The target is an HNH domain-containing protein from Microbacteriaceae.

Target sequence: MAGRDKSTKARQFRADMKAIWQAINQACGICGQATIDWDAPPNQPDSFELDHIHPLVRRPDLEFEPSNVRPSHHRCNRSRGAGRPMAVVGETSEAW

Starting antibody Fv, with heavy (HC) and light (LC) chains each numbered sequentially: VH: EVQLVESGGGLIQPGGSLRLSCAASGLDVILNYMSWVRQAPGKGLEWVSVISPLGSTDYADSVKGRFTISRDNSKNTLYLQMNSLRAEDTAVYYCARLGLGTSSWGQGTLVTVSS VL: DIQMTQSPSSLSASVGDRVTITCQASQDISDDLNWYQQKPGKAPKLLIYDASRLQTGVPSRFSGSGSGTDFTFTISSLQPEDIATYYCQQDRSDPYTFGQGTRLEIK

Co-folded model of the target and the binder:
């Protein structure tokens, strides 16, 4: 568990990236659907998660690199972390 | 590879104005916390200003109301507009990406404020 | 504003010596403390971030420790290329203030 100061930096970075992606309704980086519910509480299936393209265990130096992050659905993030196939086919999306 | 290249420094009289530019490559200015840091001759480093990815800005007390940080995303360039310059603003001005475990710096541009 | 006080202001040491520089923050900054090396005519170079984490490509003779208000930077065995001025900097809150610097010279 990171200390209070490290979680403050991580929280600020996450908030900044979320705001940028929300402004353009960025598609989930895992499934490709622009159906992230940016206003949902955490841990809902369509709620926003920040996903590191190169995982932190392999590249801790890229934790706060904007080019190493993408938005994702909570459900897509969970299935990727558990080794499950990405749920791409059959998902409904609302895109701009 | 990140490169930051400052320009626009020079000799100016007190009360004058200058605009510094910082051309960036290898990073996107809009996605990063971008700062100006200055160093008076023979002195230490002084943080001057920052602009966040969302466009919020902050300034050192010594420059508030006189300096304005800004950026042009189409040119991937950071700016520092310096007005009402004083002798104590004489310094090398660095463009930098600071914080969050990263540090990228330009070579600096010299601003001399002298009558 | 958070004031950063470095000690000593200058230091003279021999090649192979262990060198220690300290930095004190005027308030708790947890581990939001960075160490920079600056050689004459050059931009500063980040060596240590988050008080103790070594930046990529930095030799292992450099290290940092501390949290809260008291921080230490160490060169375990001084090399000739380590002649520089060293700065601490807090990045807990704006403005991200620097210490006044420590000039390191070889005897």
């Amino acid at each position: 568990m990171a200390g209070r100061d490290k979680s403050t930096k991580a929280r600020q970075f996450r908030a900044d990236m979320k705001a940028i992606w929300q402004a353009i309704n960025q598609a989930c980086g895992i499934c490709g659907q622009a159906t992230i519910d940016w206003d949902a509480p955490p841990n809902q299936p369509d709620s926003f998660e920040l996903d590191h393209i190169h995982p932190l265990v392999r590249r801790p130096d890229l934790e706060f690199e904007p080019s190493n992050v993408r938005p994702s659905h909570h459900r897509c993030n969970r299935s990727r972390g558990a080794g499950r196939p990405m749920a791409v086919v059959g998902e409904t999306s609302e895109a701009w | 590879e990140v490169q930051l290249v400052e320009s626009g420094g020079g000799l100016i009289q007190p009360g004058g104005s200058l605009r510094l530019s910082c051309a960036a490559s290898g990073l996107d200015v809009i996605l990063n916390y971008m700062s100006w840091v200055r160093q008076a001759p023979g002195k230490g480093l002084e943080w001057v200003s920052v602009i966040s990815p969302l466009g919020s800005t902050d300034y050192a007390d010594s420059v508030k109301g006189r300096f304005t940080i800004s950026r042009d995303n189409s040119k991937n360039t950071l700016y520092l507009q310096m007005n009402s310059l004083r002798a104590e603003d004489t310094a090398v001005y660095y463009c930098a990406r600071l914080g969050l475990g990263t540090s990228s710096w330009g070579q600096g541009t010299l601003v001399t404020v002298s009558s | 504003d958070i004031q950063m006080t470095q000690s000593p202001s200058s230091l003279s040491a021999s090649v192979g010596d262990r060198v220690t520089i300290t930095c004190q923050a005027s308030q708790d900054i947890s581990d939001d403390l960075n160490w920079y090396q600056q050689k004459p005519g050059k931009a500063p170079k980040l060596l240590i971030y988050d008080a103790s984490r070594l930046q990529t490509g930095v030799p292992s003779r450099f290290s940092g420790s501390g949290s809260g208000t008291d921080f230490t930077f160490t060169i375990s065995s001084l090399q000739p290329e380590d002649i520089a001025t060293y700065y601490c900097q807090q990045d807990r809150s704006d403005p991200y203030t620097f210490g006044q610097g420590t000039r390191l010279e070889i005897k």

All structures and binding effects here are computed, not measured.

## Variant 1

Per the predictions, HC L100A/LC T56R appears to boost binding. In CDR-H3, L100 packs against target K9, F13 and F64; alanine gives that up, and the pose shifts. In CDR-L2, T56 only grazes target D61, whereas arginine lies along both D61 and R59, despite sharing R59's charge. HC T102 also reaches target E65. We can't divide the credit, so both substitutions go forward in the new parent.

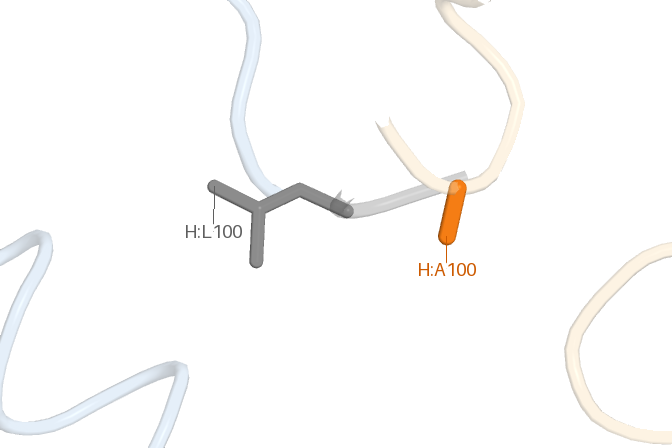
HC L100A, with the old binder overlaid on the new pose and no target residue near enough to draw; close-ups show old side chains gray, new ones orange and target residues blue. Here and below, any dashes link polar atoms that lie close in one sampled model; the text follows the consensus of the predictions, so the two can differ.

## Variant 2

With HC N32R/LC D32W, the binder is predicted to grip the target far worse. In the parent, HC N32 rests on target P66 and LC D32 forms a salt bridge with target K9. The variant has no reliable pose to inspect. Plausibly, both replacements are too bulky, and tryptophan cannot balance the lysine's charge. We keep the parent.

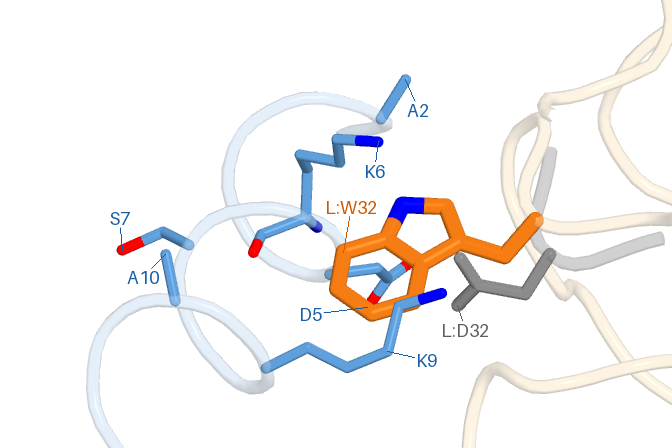
LC D32W, overlaid on the parent's pose, near target D5, K6 and K9.

## Variant 3

The predicted effect of HC Y33A/R97Y is that binding gets much weaker. Y33, in CDR-H1, hydrogen-bonds to target D16, and R97, in CDR-H3, forms a salt bridge with target E65. Alanine has no hydroxyl and tyrosine has no charge, so we probably lose partners for both acids. The model cannot place this variant with confidence, and we drop it.

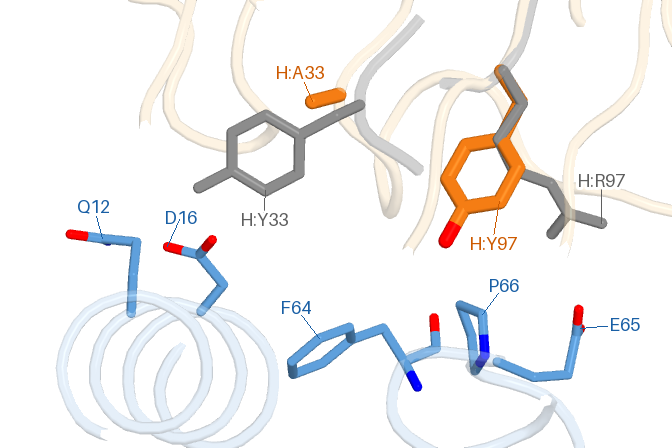
HC Y33A/R97Y, overlaid on the parent's pose, with target D16, E65 and P66.

## Variant 4

What HC L31F/L54R does, basically, is reduce predicted binding. Both leucines cover nonpolar surface: L31, in CDR-H1, sits on target I20 and P66, and L54, in CDR-H2, on target A19. Again, no dependable pose emerges. A rigid ring and a charged side chain may each suit this patch poorly, and the leucines stay.

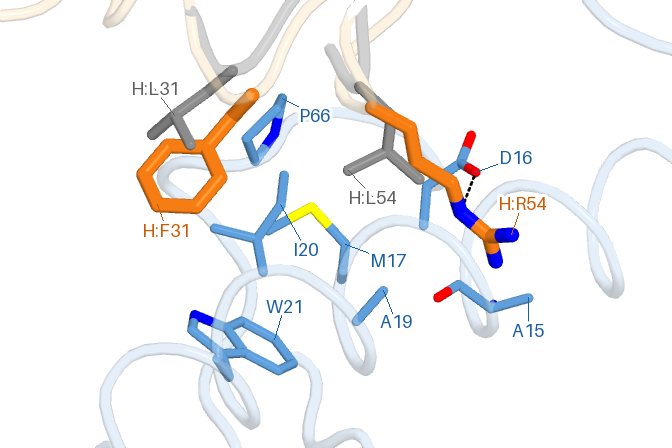
HC L31F/L54R beside target A19, I20 and P66.

## Variant 5

Per the model, HC I30S/G101N appears to boost binding greatly. HC position 30 just brushes target I20, before and after. The visible change is in CDR-H3, where G101 hardly reaches target D61. Asparagine packs against D61 and F64 and hydrogen-bonds to the target backbone at P60, a natural job for a small amide. HC L54 also gains target I20, while HC T102 leaves E65.

The contacts point toward N101, although the pair is never separated here. This becomes our parent.

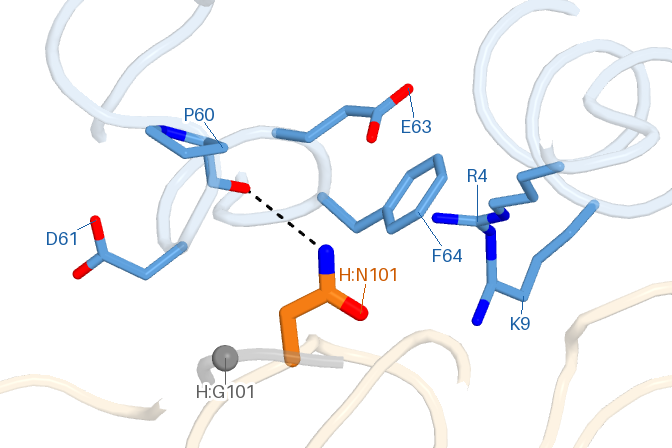
HC G101N against target P60, D61 and F64.

## Variant 6

With HC L31Q/LC Y49T, the modelled grip is far worse. Glutamine abandons the leucine's packing on target I20 and P66 and merely skims Q12. LC Y49, a framework residue, lies on target P60 and D61 and hydrogen-bonds to the D61 backbone; threonine seems too short for either job.

The pose shifts. HC A100 picks up target K9 and F64, but HC L54 loses A19 and I20, and HC N101 loses F64. The parent stands.

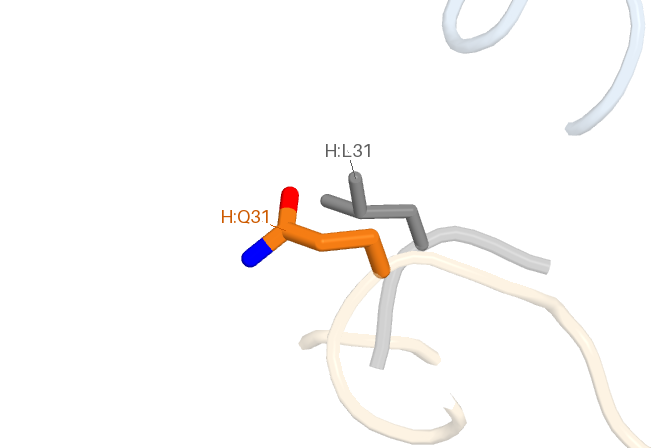
HC L31Q, with the old binder overlaid on the new pose and no target residue within drawing range.

## Variant 7

The expected effect of HC N101G/LC R56S is that binding gets much weaker. Glycine removes the side chain that engages target P60, D61 and F64, and serine lacks arginine's reach along R59 and D61. No trustworthy pose remains. An earlier parent managed with G101, so I suspect that stripping both contacts from the same target loop is what hurts. We retain N101 and R56.

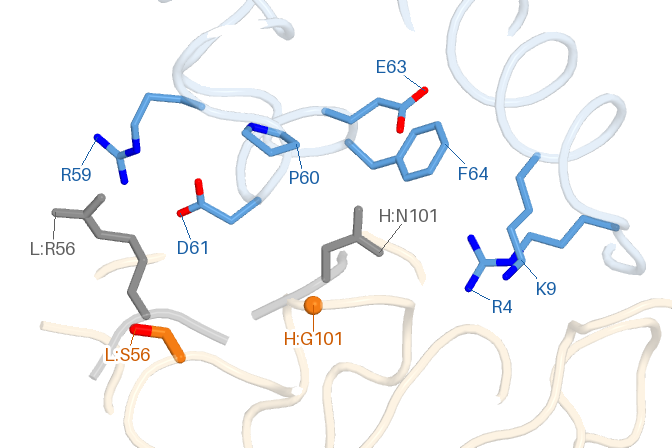
HC N101G/LC R56S next to target R59, P60, D61 and F64.

## Variant 8

What HC R97K/LC R53S does in the model is reduce binding. Lysine keeps the salt bridge to target E65, and HC T102 even adds a hydrogen bond there. But in CDR-L2, serine loses the packing that R53 makes on target P60. That loss may be the cost, or lysine may be a poorer partner than arginine's broad guanidinium group. Both arginines stay.

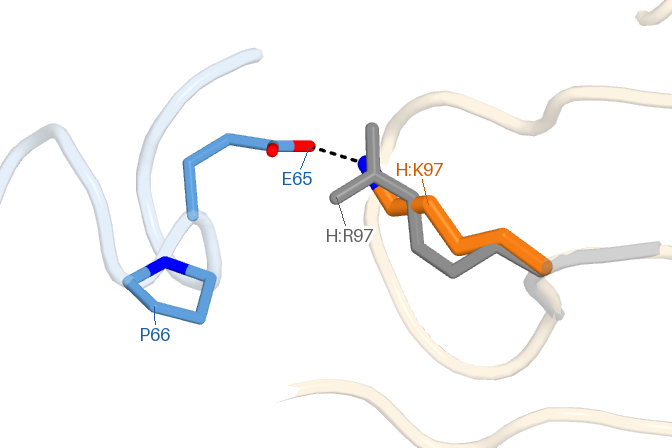
HC R97K with target E65 and P66.

## Variant 9

Per the calculations, HC Y33D/LC R92E appears to compromise binding severely. HC Y33 hydrogen-bonds to target D16, and LC R92, in CDR-L3, lightly touches target D5 and T8. We get no credible pose, but each substitution would put an acid near a target aspartate, so repulsion is a reasonable guess. Neither is kept.

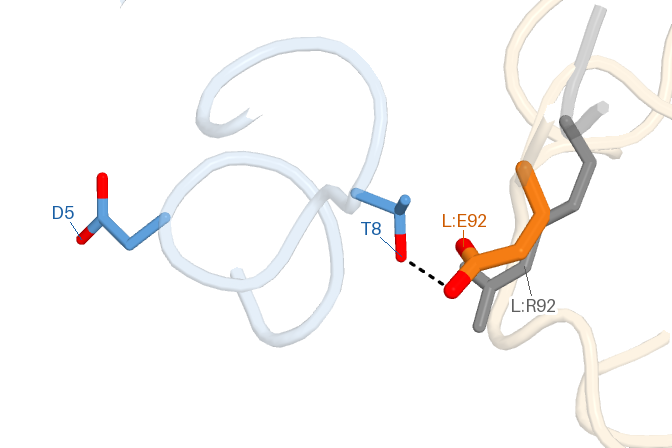
LC R92E near target D5 and T8.

## Variant 10

With HC L31F/LC R92Y, we predict a far worse grip. Yet phenylalanine keeps target I20 and P66 and adds M17. Tyrosine trades arginine's glancing contact with target D5 and T8 for packing on S7, and LC D32 packs on target K9. These contacts don't explain the drop. L31F has now appeared in two variants predicted to be weaker, though never alone, and we stay with the parent.

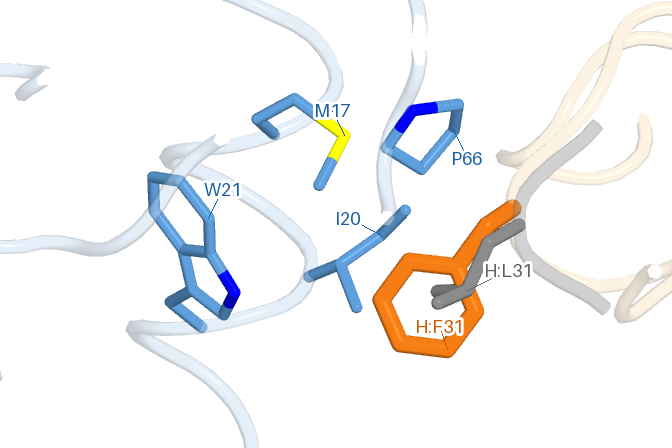
HC L31F among target M17, I20, W21 and P66.

## Variant 11

The predicted effect of HC T102K/LC D31K is that binding gets much weaker. HC T102 now packs on target D61, while LC D31, in CDR-L1, has no lasting contact. The variant finds no convincing pose. Lysine may crowd the target loop at HC 102, or clash in charge with the target's basic N-terminal stretch at LC 31. We discard both.

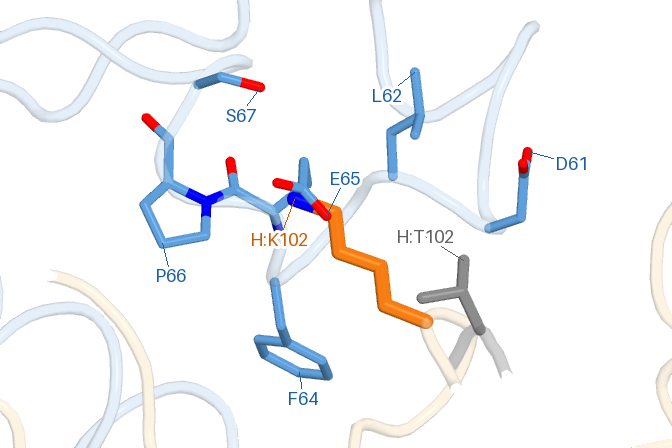
HC T102K, overlaid on the parent's pose, near target D61, F64 and E65.

## Variant 12

What HC N32L/LC D31E does, basically, is leave predicted binding about as it was. Leucine rests on target P66 as asparagine does, and the longer acid just reaches target R4. HC R97, N101 and T102 gain hydrogen bonds to the target's F64 backbone, E63 and E65, respectively, while LC Y49 and R53 come off P60. Gains and losses may cancel, and the parent is unchanged.

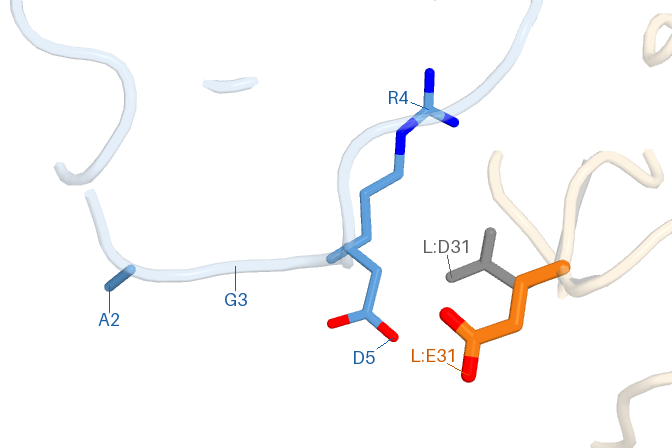
LC D31E beside target R4 and D5.

## Variant 13

Per the model, HC L54I/LC D94Q appears to boost binding. The pose shifts, and isoleucine packs on target D16 and I20, where leucine covers A19 and I20. In CDR-L3, LC position 94 makes no persistent contact either way. Isoleucine's branching may fit the helix better, or removing a charge may help indirectly; the contacts can't decide. Both pass into the new parent.

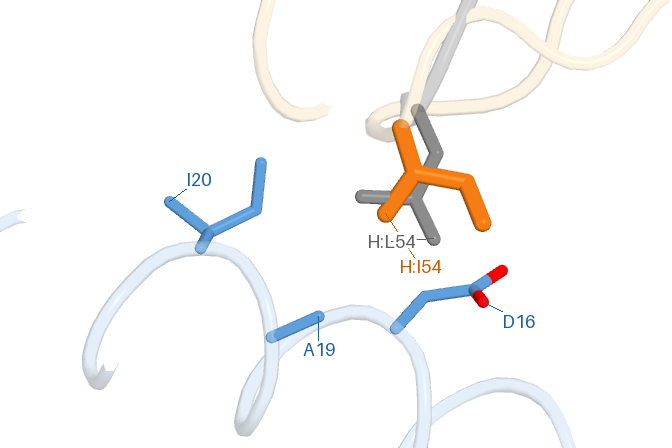
HC L54I against target D16, A19 and I20.

## Variant 14

With LC S30Y/D32T, the binder is expected to grip far worse. Neither CDR-L1 residue holds a stable contact in the current parent. Tyrosine now packs on target D5 and threonine on K6. LC D50 gains salt bridges with target R4 and K6, and LC R92 hydrogen-bonds to T8. The only visible loss is HC I54 leaving target I20, which hardly explains so large a drop. We keep the parent.

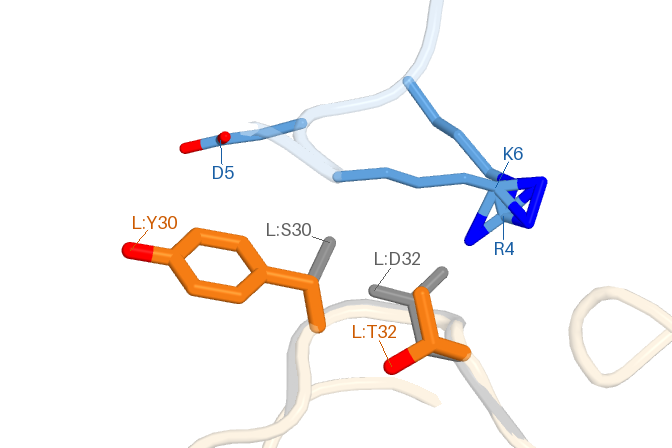
LC S30Y/D32T with target R4, D5 and K6.

## Variant 15

The computed effect of LC Y49R/Y96L is that binding gets much weaker. Arginine gives up the tyrosine's hold on target P60 and D61 and ends up near the like-charged K9. In CDR-L3, leucine loses Y96's faint touch on K9.

The pose shifts, taking HC N32 off target P66 and HC I54 off I20, and bringing LC R53 near another positive charge, target K6. LC D32 regains its salt bridge with K9, HC A100 meets target F64, and LC D50 moves away from target E63, but these apparently cannot compensate. The parent stays.

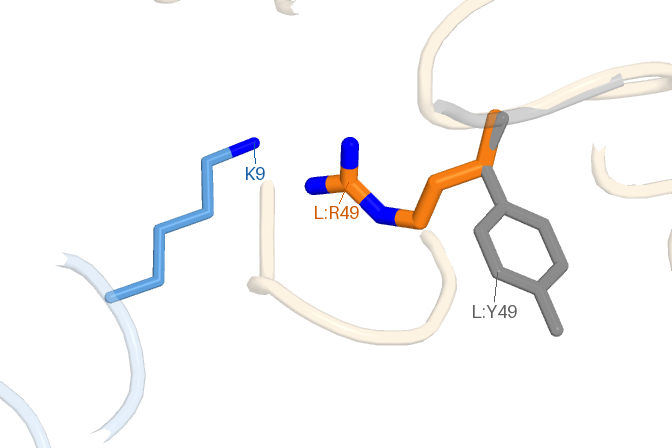
LC Y49R near target K9, with the old binder overlaid on the new pose.

## What this target wants

The best design is variant 13, carrying HC I30S/L54I/L100A/G101N and LC T56R/D94Q. It has a confidently modelled interface and is predicted to bind far better than the start.

Its sequence: VH: EVQLVESGGGLIQPGGSLRLSCAASGLDVSLNYMSWVRQAPGKGLEWVSVISPIGSTDYADSVKGRFTISRDNSKNTLYLQMNSLRAEDTAVYYCARLGANTSSWGQGTLVTVSS VL: DIQMTQSPSSLSASVGDRVTITCQASQDISDDLNWYQQKPGKAPKLLIYDASRLQRGVPSRFSGSGSGTDFTFTISSLQPEDIATYYCQQDRSQPYTFGQGTRLEIK

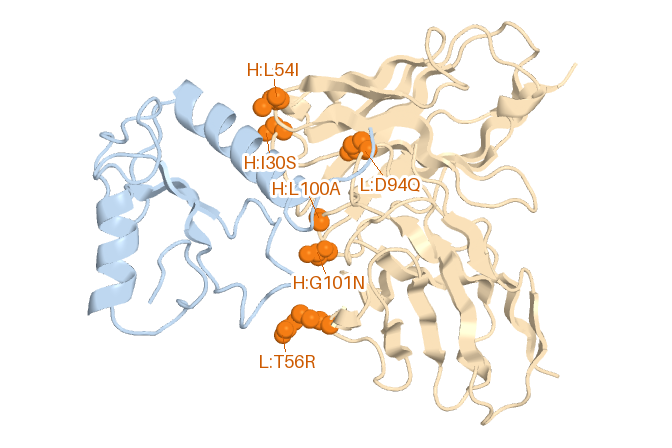
The final complex, with the target pale blue, the binder pale orange and side chains that differ from the start as orange spheres.

Since every variant pairs two substitutions, individual preferences are inferences. On the target loop from R59 to P66, the predictions favor a small amide at HC 101 and tyrosine at LC 49, each hydrogen-bonding to backbone, with long arginines at LC 53 and 56 lying across the surface. Around target I20 and P66, they favor medium aliphatic residues, HC L31 and I54, with asparagine or leucine at HC 32. They also favor complementary partners for the target's charges: HC Y33 for D16, HC R97 for E65 and LC D91 for K9, which the HC G99 backbone also hydrogen-bonds.

The predictions argue against replacing either of those tyrosines, putting aromatic or polar side chains at HC 31, adding bulk to CDR-L1, and placing new acids near target D16 or new bases near K9. Above all, they favor holding the target's loop and its I20 patch together over simply collecting extra contacts.